The target is Cofilin-1B from Dictyostelium discoideum.

Target sequence: MSSGIALAPNCVSTFNDLKLGRKYGGIIYRISDDSKEIIVDSTLPAGCSFDEFTKCLPENECRYVVLDYQYKEEGAQKSKICFVAWCPDTANIKKKMMATSSKDSLRKACVGIQVEIQGTDASEVKDSCFYEKCTKI

Starting nanobody, numbered sequentially along the chain: EVQLVESGGGVVQPGGSLRLSCAASGFTSRPDYMYWYRQAAGIERELIASISERGSTRYVDSVKGRFTISRDNSENTMYLQMNSLRAEDTGLYYCAAILFRRRPFEVYWGQGTLVTVSS

The predicted pose of the binder on its target:
């Protein structure tokens, strides 16, 4: 399903700064107010905690997030690049439909994402949800 | 204009102590998190400690028990007490801050203060 929404010029370069450059711990994307582009909204610094990531999720607005998720498995420090589609139930329905239909254009442009998570409330984006997905793959 | 200014860096012998300060100015409200990063020559910046507005702290394993992060919210100043310093602690130490109430939010960085641990 395609919405016709384009990626802003810096979406992919910012992702590559996270993936290759280790510049960021997370990138928050949103659909622009005029609904024409997916834009970079904000970034989190490298090494940021899961708590800082959860504070980036607005209660009633949609976001996409790329998170460099850090975890320990059997004593070893590991990480995976996670794509989060945050579309809370309280968000405007037109905006939720736009976010859902536009997700794949950003997701596919961000080459190297290892895990995808969809969240409509806080229970679906808990640390344990990320850990389970990251350790099963 | 938001500014973070680090101070307290210098040259110390192994086993010595230093106290770094980060004075924050130009913020309309207190930062939600403040951070100390370290950059050794030829290596990317690494987070070493963080502290929330409420005083919750995090440390990387290599500094736990030796370094203590604290903040004085009334002075908008953060500190890093560094004890039992080792040669591998040598580097530029940067202060950083984030303010989630500001949209879009962003990370602010200081210019860094140099710490050299040598015998």
């Amino acid at each position: 399903m395609s919405s016709g929404i384009a990626l802003a010029p810096n979406c992919v370069s910012t992702f590559n700064d996270l993936k290759l450059g280790r510049k960021y711990g997370g990138i928050i994307y949103r659909i622009s107010d005029d609904s024409k582009e997916i834009i970079v909204d904000s970034t989190l610094p490298a090494g940021c905690s899961f708590d800082e990531f959860t504070k980036c999720l607005p209660e009633n607005e949609c976001r996409y997030v790329v998170l460099d998720y850090q975890y320990k498995e059997e004593g070893a420090q590991k990480s995976k690049i996670c794509f989060v589609a945050w579309c809370p139930d309280t968000a405007n329905i037109k905006k939720k439909m736009m976010a859902t239909s536009s997700k794949d254009s950003l997701r596919k442009a961000c080459v190297g994402i290892q895990v995808e998570i969809q969240g409509t409330d806080a229970s679906e984006v808990k640390d344990s949800c990320f850990y389970e997905k990251c350790t099963k793959i | 204009e938001v500014q973070l200014v680090e101070s307290g860096g210098g040259v110390v012998q192994p086993g010595g102590s230093l106290r770094l300060s980060c004075a924050a100015s130009g913020f309309t409200s207190r930062p939600d998190y403040m951070y100390w990063y370290r950059q050794a020559a030829g290596i990317e910046r690494e987070l070493i400690a963080s502290i929330s507005e409420r005083g919750s702290t995090r440390y990387v394993d290599s500094v736990k028990g030796r370094f203590t992060i604290s903040r004085d919210n009334s002075e908008n100043t953060m500190y890093l007490q560094m004890n039992s310093l080792r040669a591998e602690d040598t580097g530029l130490y940067y202060c950083a801050a984030i303010l989630f109430r500001r949209r879009p939010f962003e990370v602010y960085w200081g210019q860094g203060t140099l710490v050299t641990v040598s015998s």

Every structure and binding effect described here is computed rather than measured.

Step 1 makes the edit Y33R in the binder's CDR1. Predicted binding after this edit is far weaker. In the starting design, Y33 hydrogen-bonds to target D51 and K55 and lies against E52, all on one helix. Arginine might seem suited to the two acids, but the variant has no reliable pose, which suggests that charge cannot replace the aromatic ring. The starting design remains the incumbent, the best design so far.

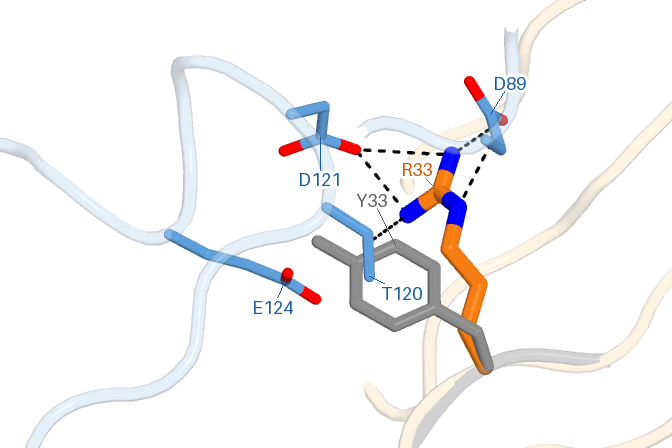
Y33R is shown with the old binder laid onto the new pose, the old side chain in gray, the new in orange, and target D89, T120, D121 and E124 in blue. These views use one predicted model apiece and draw its polar contacts as dashes; the description keeps to bonds found in a majority of the models.

Step 2 combines Y33K and Y35A in CDR1. Carrying both, the binder is expected to attach far less firmly. Binder Y35 ordinarily rests on target P45 and E52 and hydrogen-bonds to the latter. With both tyrosines gone, no dependable placement emerges, and this step cannot divide the loss between the edits. Neither is kept.

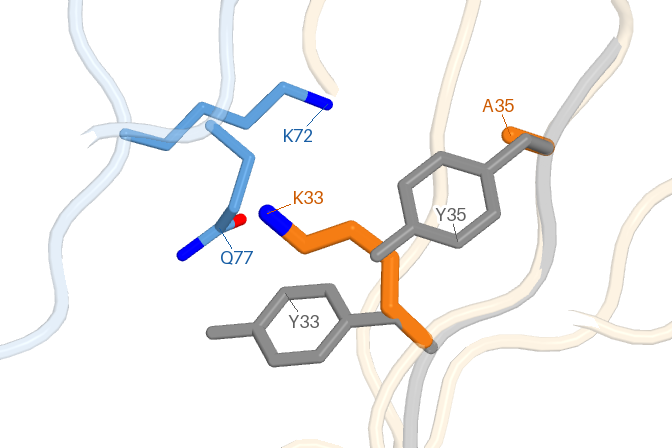
Y33K and Y35A are shown with target K72 and Q77, the old binder overlaid on the new pose.

Step 3 pairs P31L in CDR1 with E53D in CDR2. Modelled binding deteriorates slightly. Neither position holds a consistent target contact before or after, so the effect is probably indirect. Elsewhere, binder D61 loses its salt bridge to target K72, binder F105 its backbone hydrogen bond to target S42, and binder V107 its contact with target P45. The incumbent stands.

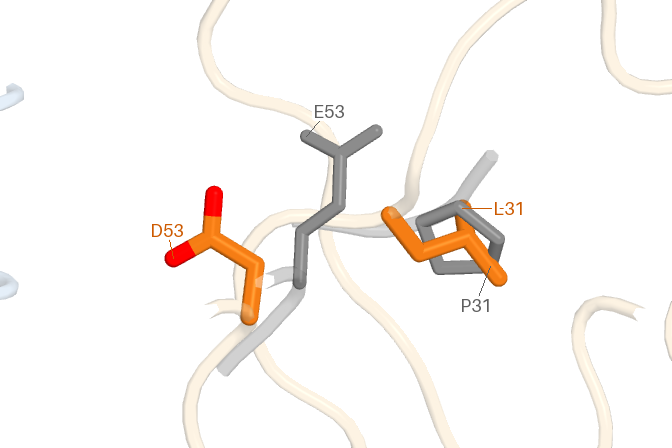
P31L and E53D are shown with no target residue near enough to draw.

Step 4 makes the edit P104T in CDR3. Binding afterward is predicted to be much weaker. The incumbent's proline sits against target D41, on a strand, whereas the threonine variant cannot be placed with confidence. Proline restricts the backbone and may hold the neighboring binder residue, F105, in position against that strand. P104 stays.

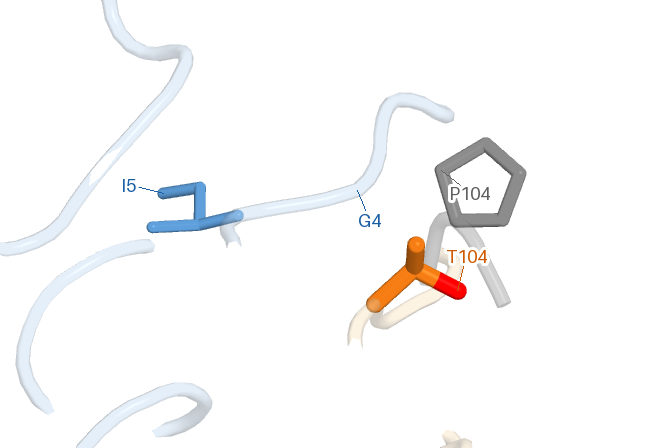
P104T is shown with target G4 and I5, the old binder overlaid on the new pose.

Step 5 introduces R58Q in CDR2. With this edit, the binder is predicted to hold the target far less firmly. R58 lies against target S49, in a loop just before the helix bearing D51 and E52. Glutamine is shorter and neutral, so lost reach or lost attraction to those acids could matter, but the new pose is too uncertain to tell. R58 is retained.

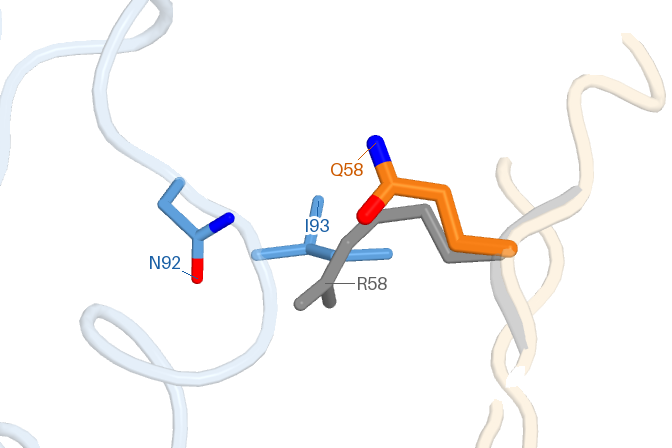
R58Q is shown with target N92 and I93, the old binder overlaid on the new pose.

Step 6 tests Y33K alone. Computed binding deteriorates sharply, and the edit is discarded. No credible pose replaces the one in which Y33 meets target D51, E52 and K55, even though binder Y35 is intact. Lysine thus behaves like arginine, supporting the inference that this helix prefers a flat ring to a flexible, positive side chain.

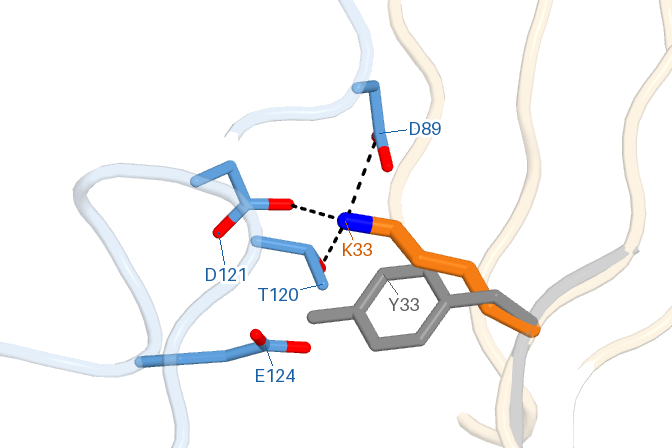
Y33K is shown with target D89, T120, D121 and E124, the old binder overlaid on the new pose.

Step 7 tests E53D alone. Predicted binding is about the same, and the incumbent is unchanged. Neither acid engages the target consistently, and contacts shift elsewhere to little net effect: binder E44 meets target R22, for example, while binder F100 leaves target C56. The slight loss in step 3 may therefore stem from P31L or from the combination.

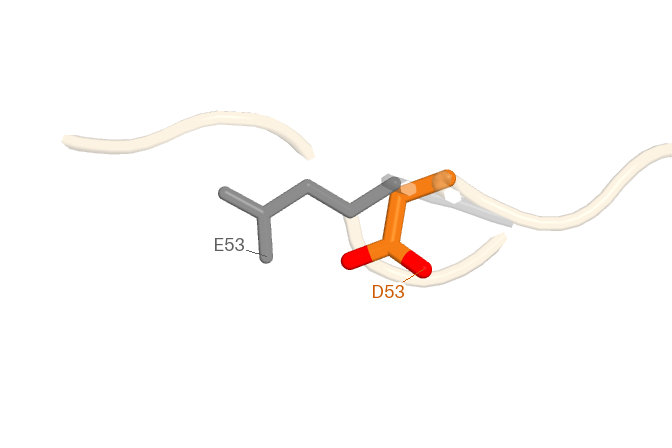
E53D is shown with no target residue near enough to draw.

Step 8 makes the edit Y33F. Carrying it, the binder is expected to attach more firmly. Removing the hydroxyl gives up the hydrogen bonds to target D51 and K55, but the ring lies against E52 and K55. Binder R58 gains a salt bridge to target D51 and a hydrogen bond to S49, while binder D61 loses its bridge to target K72. Plausibly the ring supplies the useful contact, and the hydroxyl's departure frees D51 for another partner. This variant becomes the incumbent.

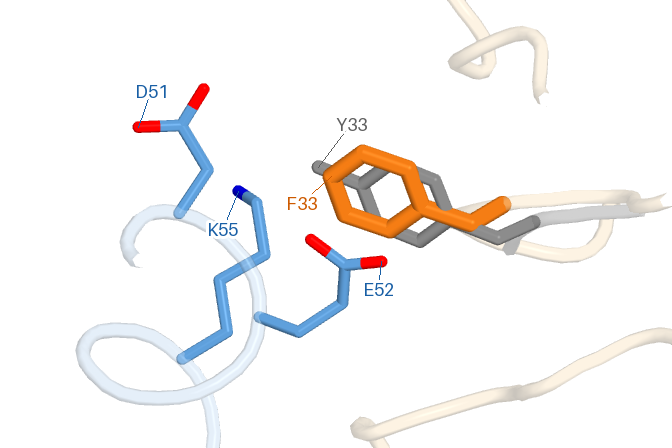
Y33F is shown with target D51, E52 and K55.

Step 9 introduces Y35N into the new incumbent. Modelled binding deteriorates greatly, and the pose becomes uncertain. Asparagine can form hydrogen bonds, but it is probably too short to reach target E52 as tyrosine does, and it has no ring to cover target P45. Y35 stays.

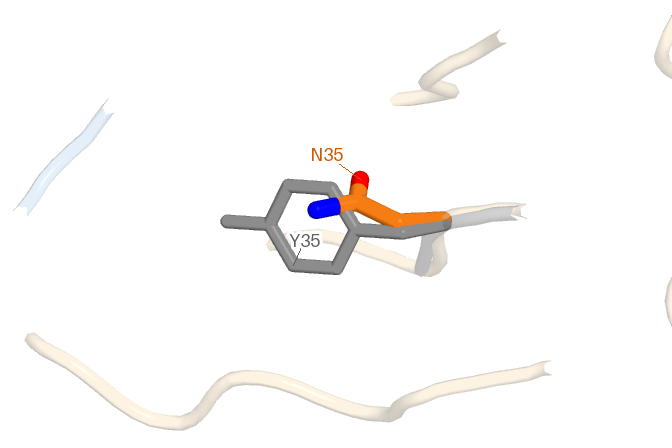
Y35N is shown with the old binder overlaid on the new pose and no target residue near enough to draw.

Step 10 makes the edit F105L in CDR3. Predicted binding afterward is far weaker. F105 fits against target I28, S42, L44 and C56, a largely nonpolar patch where strands meet the helix, and makes a backbone hydrogen bond to S42. Leucine is also hydrophobic, yet yields no trustworthy pose, so the patch appears to need the ring's size or flat shape. F105 is retained.

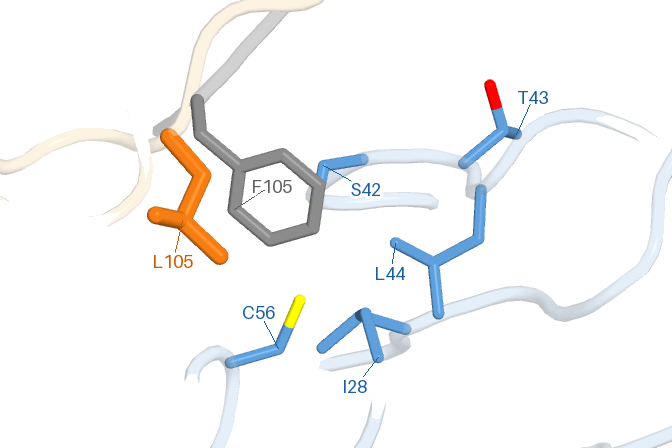
F105L is shown with target I28, S42, T43, L44 and C56.

Step 11 combines R54D in CDR2 with V107T in CDR3. Carrying the pair, the binder is predicted to attach slightly more firmly. Position 54 has no lasting target contact with either charge, and T107 rests on target P45 as the similarly shaped valine does. Binder R103 loses a hydrogen bond to the backbone of target C56. These contacts do not explain the gain, and neither edit can be credited alone. Both enter the incumbent.

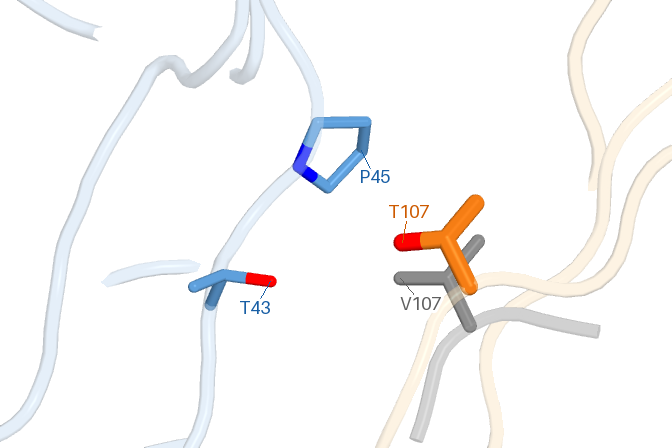
V107T is shown with target T43 and P45.

Step 12 makes the edit T107A. Computed binding deteriorates. Alanine still touches target P45, but binder F33, P104 and F105 lose contact with target D51, D41 and L44, respectively. Binder I98 now meets target L44, and binder R103 gains a salt bridge to target D41 while approaching the like charge of target R30. The branched side chain of valine or threonine may help seat CDR3. T107 stays.

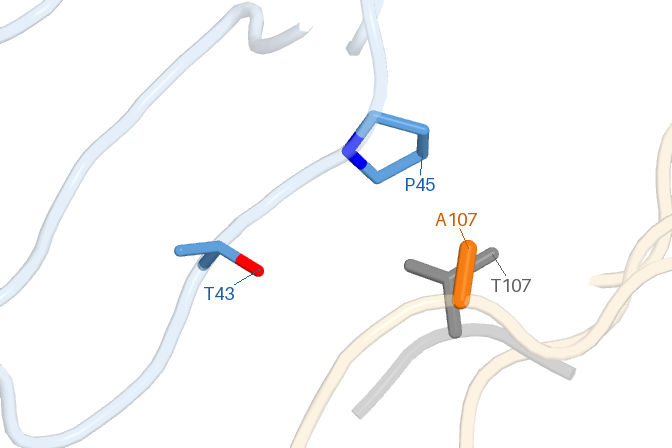
T107A is shown with target T43 and P45.

Step 13 introduces L99S in CDR3. Binding after this edit is predicted to be stronger. Neither leucine nor serine maintains contact with the target, but binder R103 regains its hydrogen bond to the backbone of target C56. A small polar residue may let the loop settle more favorably. The incumbent now includes L99S.

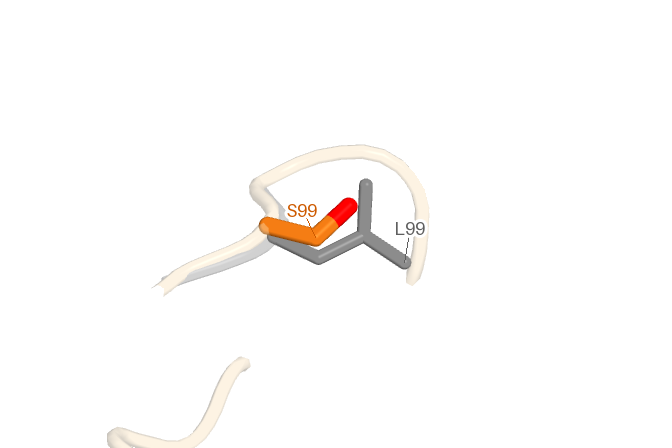
L99S is shown with no target residue near enough to draw.

Step 14 makes the edit T107G. With glycine here, the binder is expected to attach far less firmly. The side chain that meets target P45 is gone, and no reliable pose remains. Threonine, alanine and glycine thus appear to form a descending series, consistent with shrinking contact and growing backbone freedom. The incumbent keeps T107.

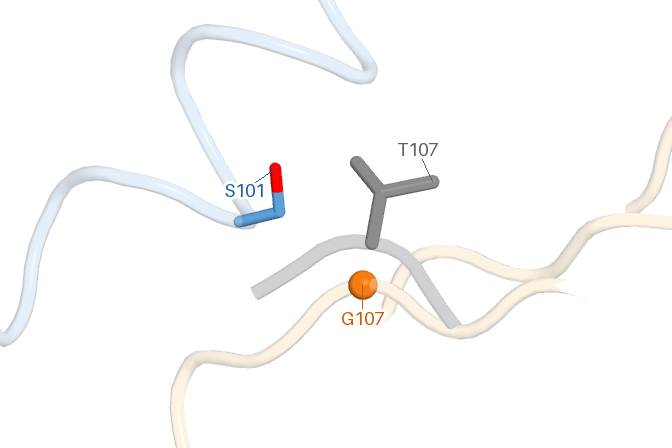
T107G is shown with target S101, the old binder overlaid on the new pose.

Step 15 applies F33Y, restoring the starting residue. Modelled binding deteriorates sharply. In the incumbent, F33 lies against target D51, E52 and K55; tyrosine keeps the latter two contacts and hydrogen-bonds to D51. Binder P104 and F105, however, lose contact with target D41 and I28, respectively. Binder R103 trades its hydrogen bond to the backbone of target K55 for a salt bridge to D41 and nears the positive target R63. The hydroxyl may shift the binder enough to disturb CDR3. The preference agrees with step 8, though the gap is larger in this background, and F33 stays.

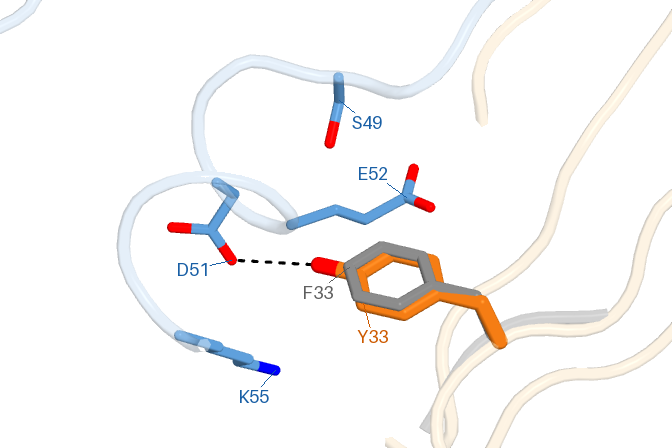
F33Y is shown with target S49, D51, E52 and K55.

The best design overall is the incumbent from step 13, carrying Y33F, R54D, L99S and V107T. Its predicted binding is far stronger than that of the start, and its interface is modelled with confidence.

Final sequence: EVQLVESGGGVVQPGGSLRLSCAASGFTSRPDFMYWYRQAAGIERELIASISEDGSTRYVDSVKGRFTISRDNSENTMYLQMNSLRAEDTGLYYCAAISFRRRPFETYWGQGTLVTVSS

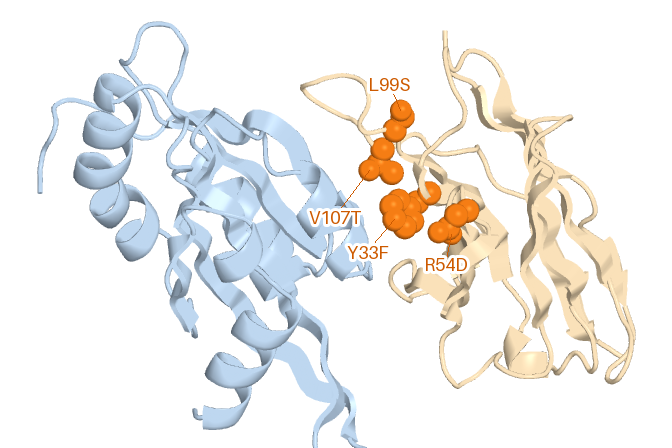
The whole final complex is shown with the target in pale blue, the binder in pale orange, and side chains that differ from the start as orange spheres.

Against this target, the predictions favor an interface built on aromatic rings. Binder F33 covers target D51, E52 and K55, binder Y35 spans target P45 and E52, and binder F105 covers the patch around target I28, L44 and C56. In support, they favor arginine at binder position 58, proline at 104 and a small branched residue at 107. Serine is preferred to leucine at 99, perhaps because it helps binder R103 reach the target backbone. Binder Y37, L47, F100 and R103 also contact the target, but no step edits them, and D54 is tested only together with V107T.

The predictions disfavor a positive side chain or a ring hydroxyl at binder position 33, asparagine at 35, glutamine at 58, threonine at 104, leucine at 105, and trimming 107 to alanine or glycine.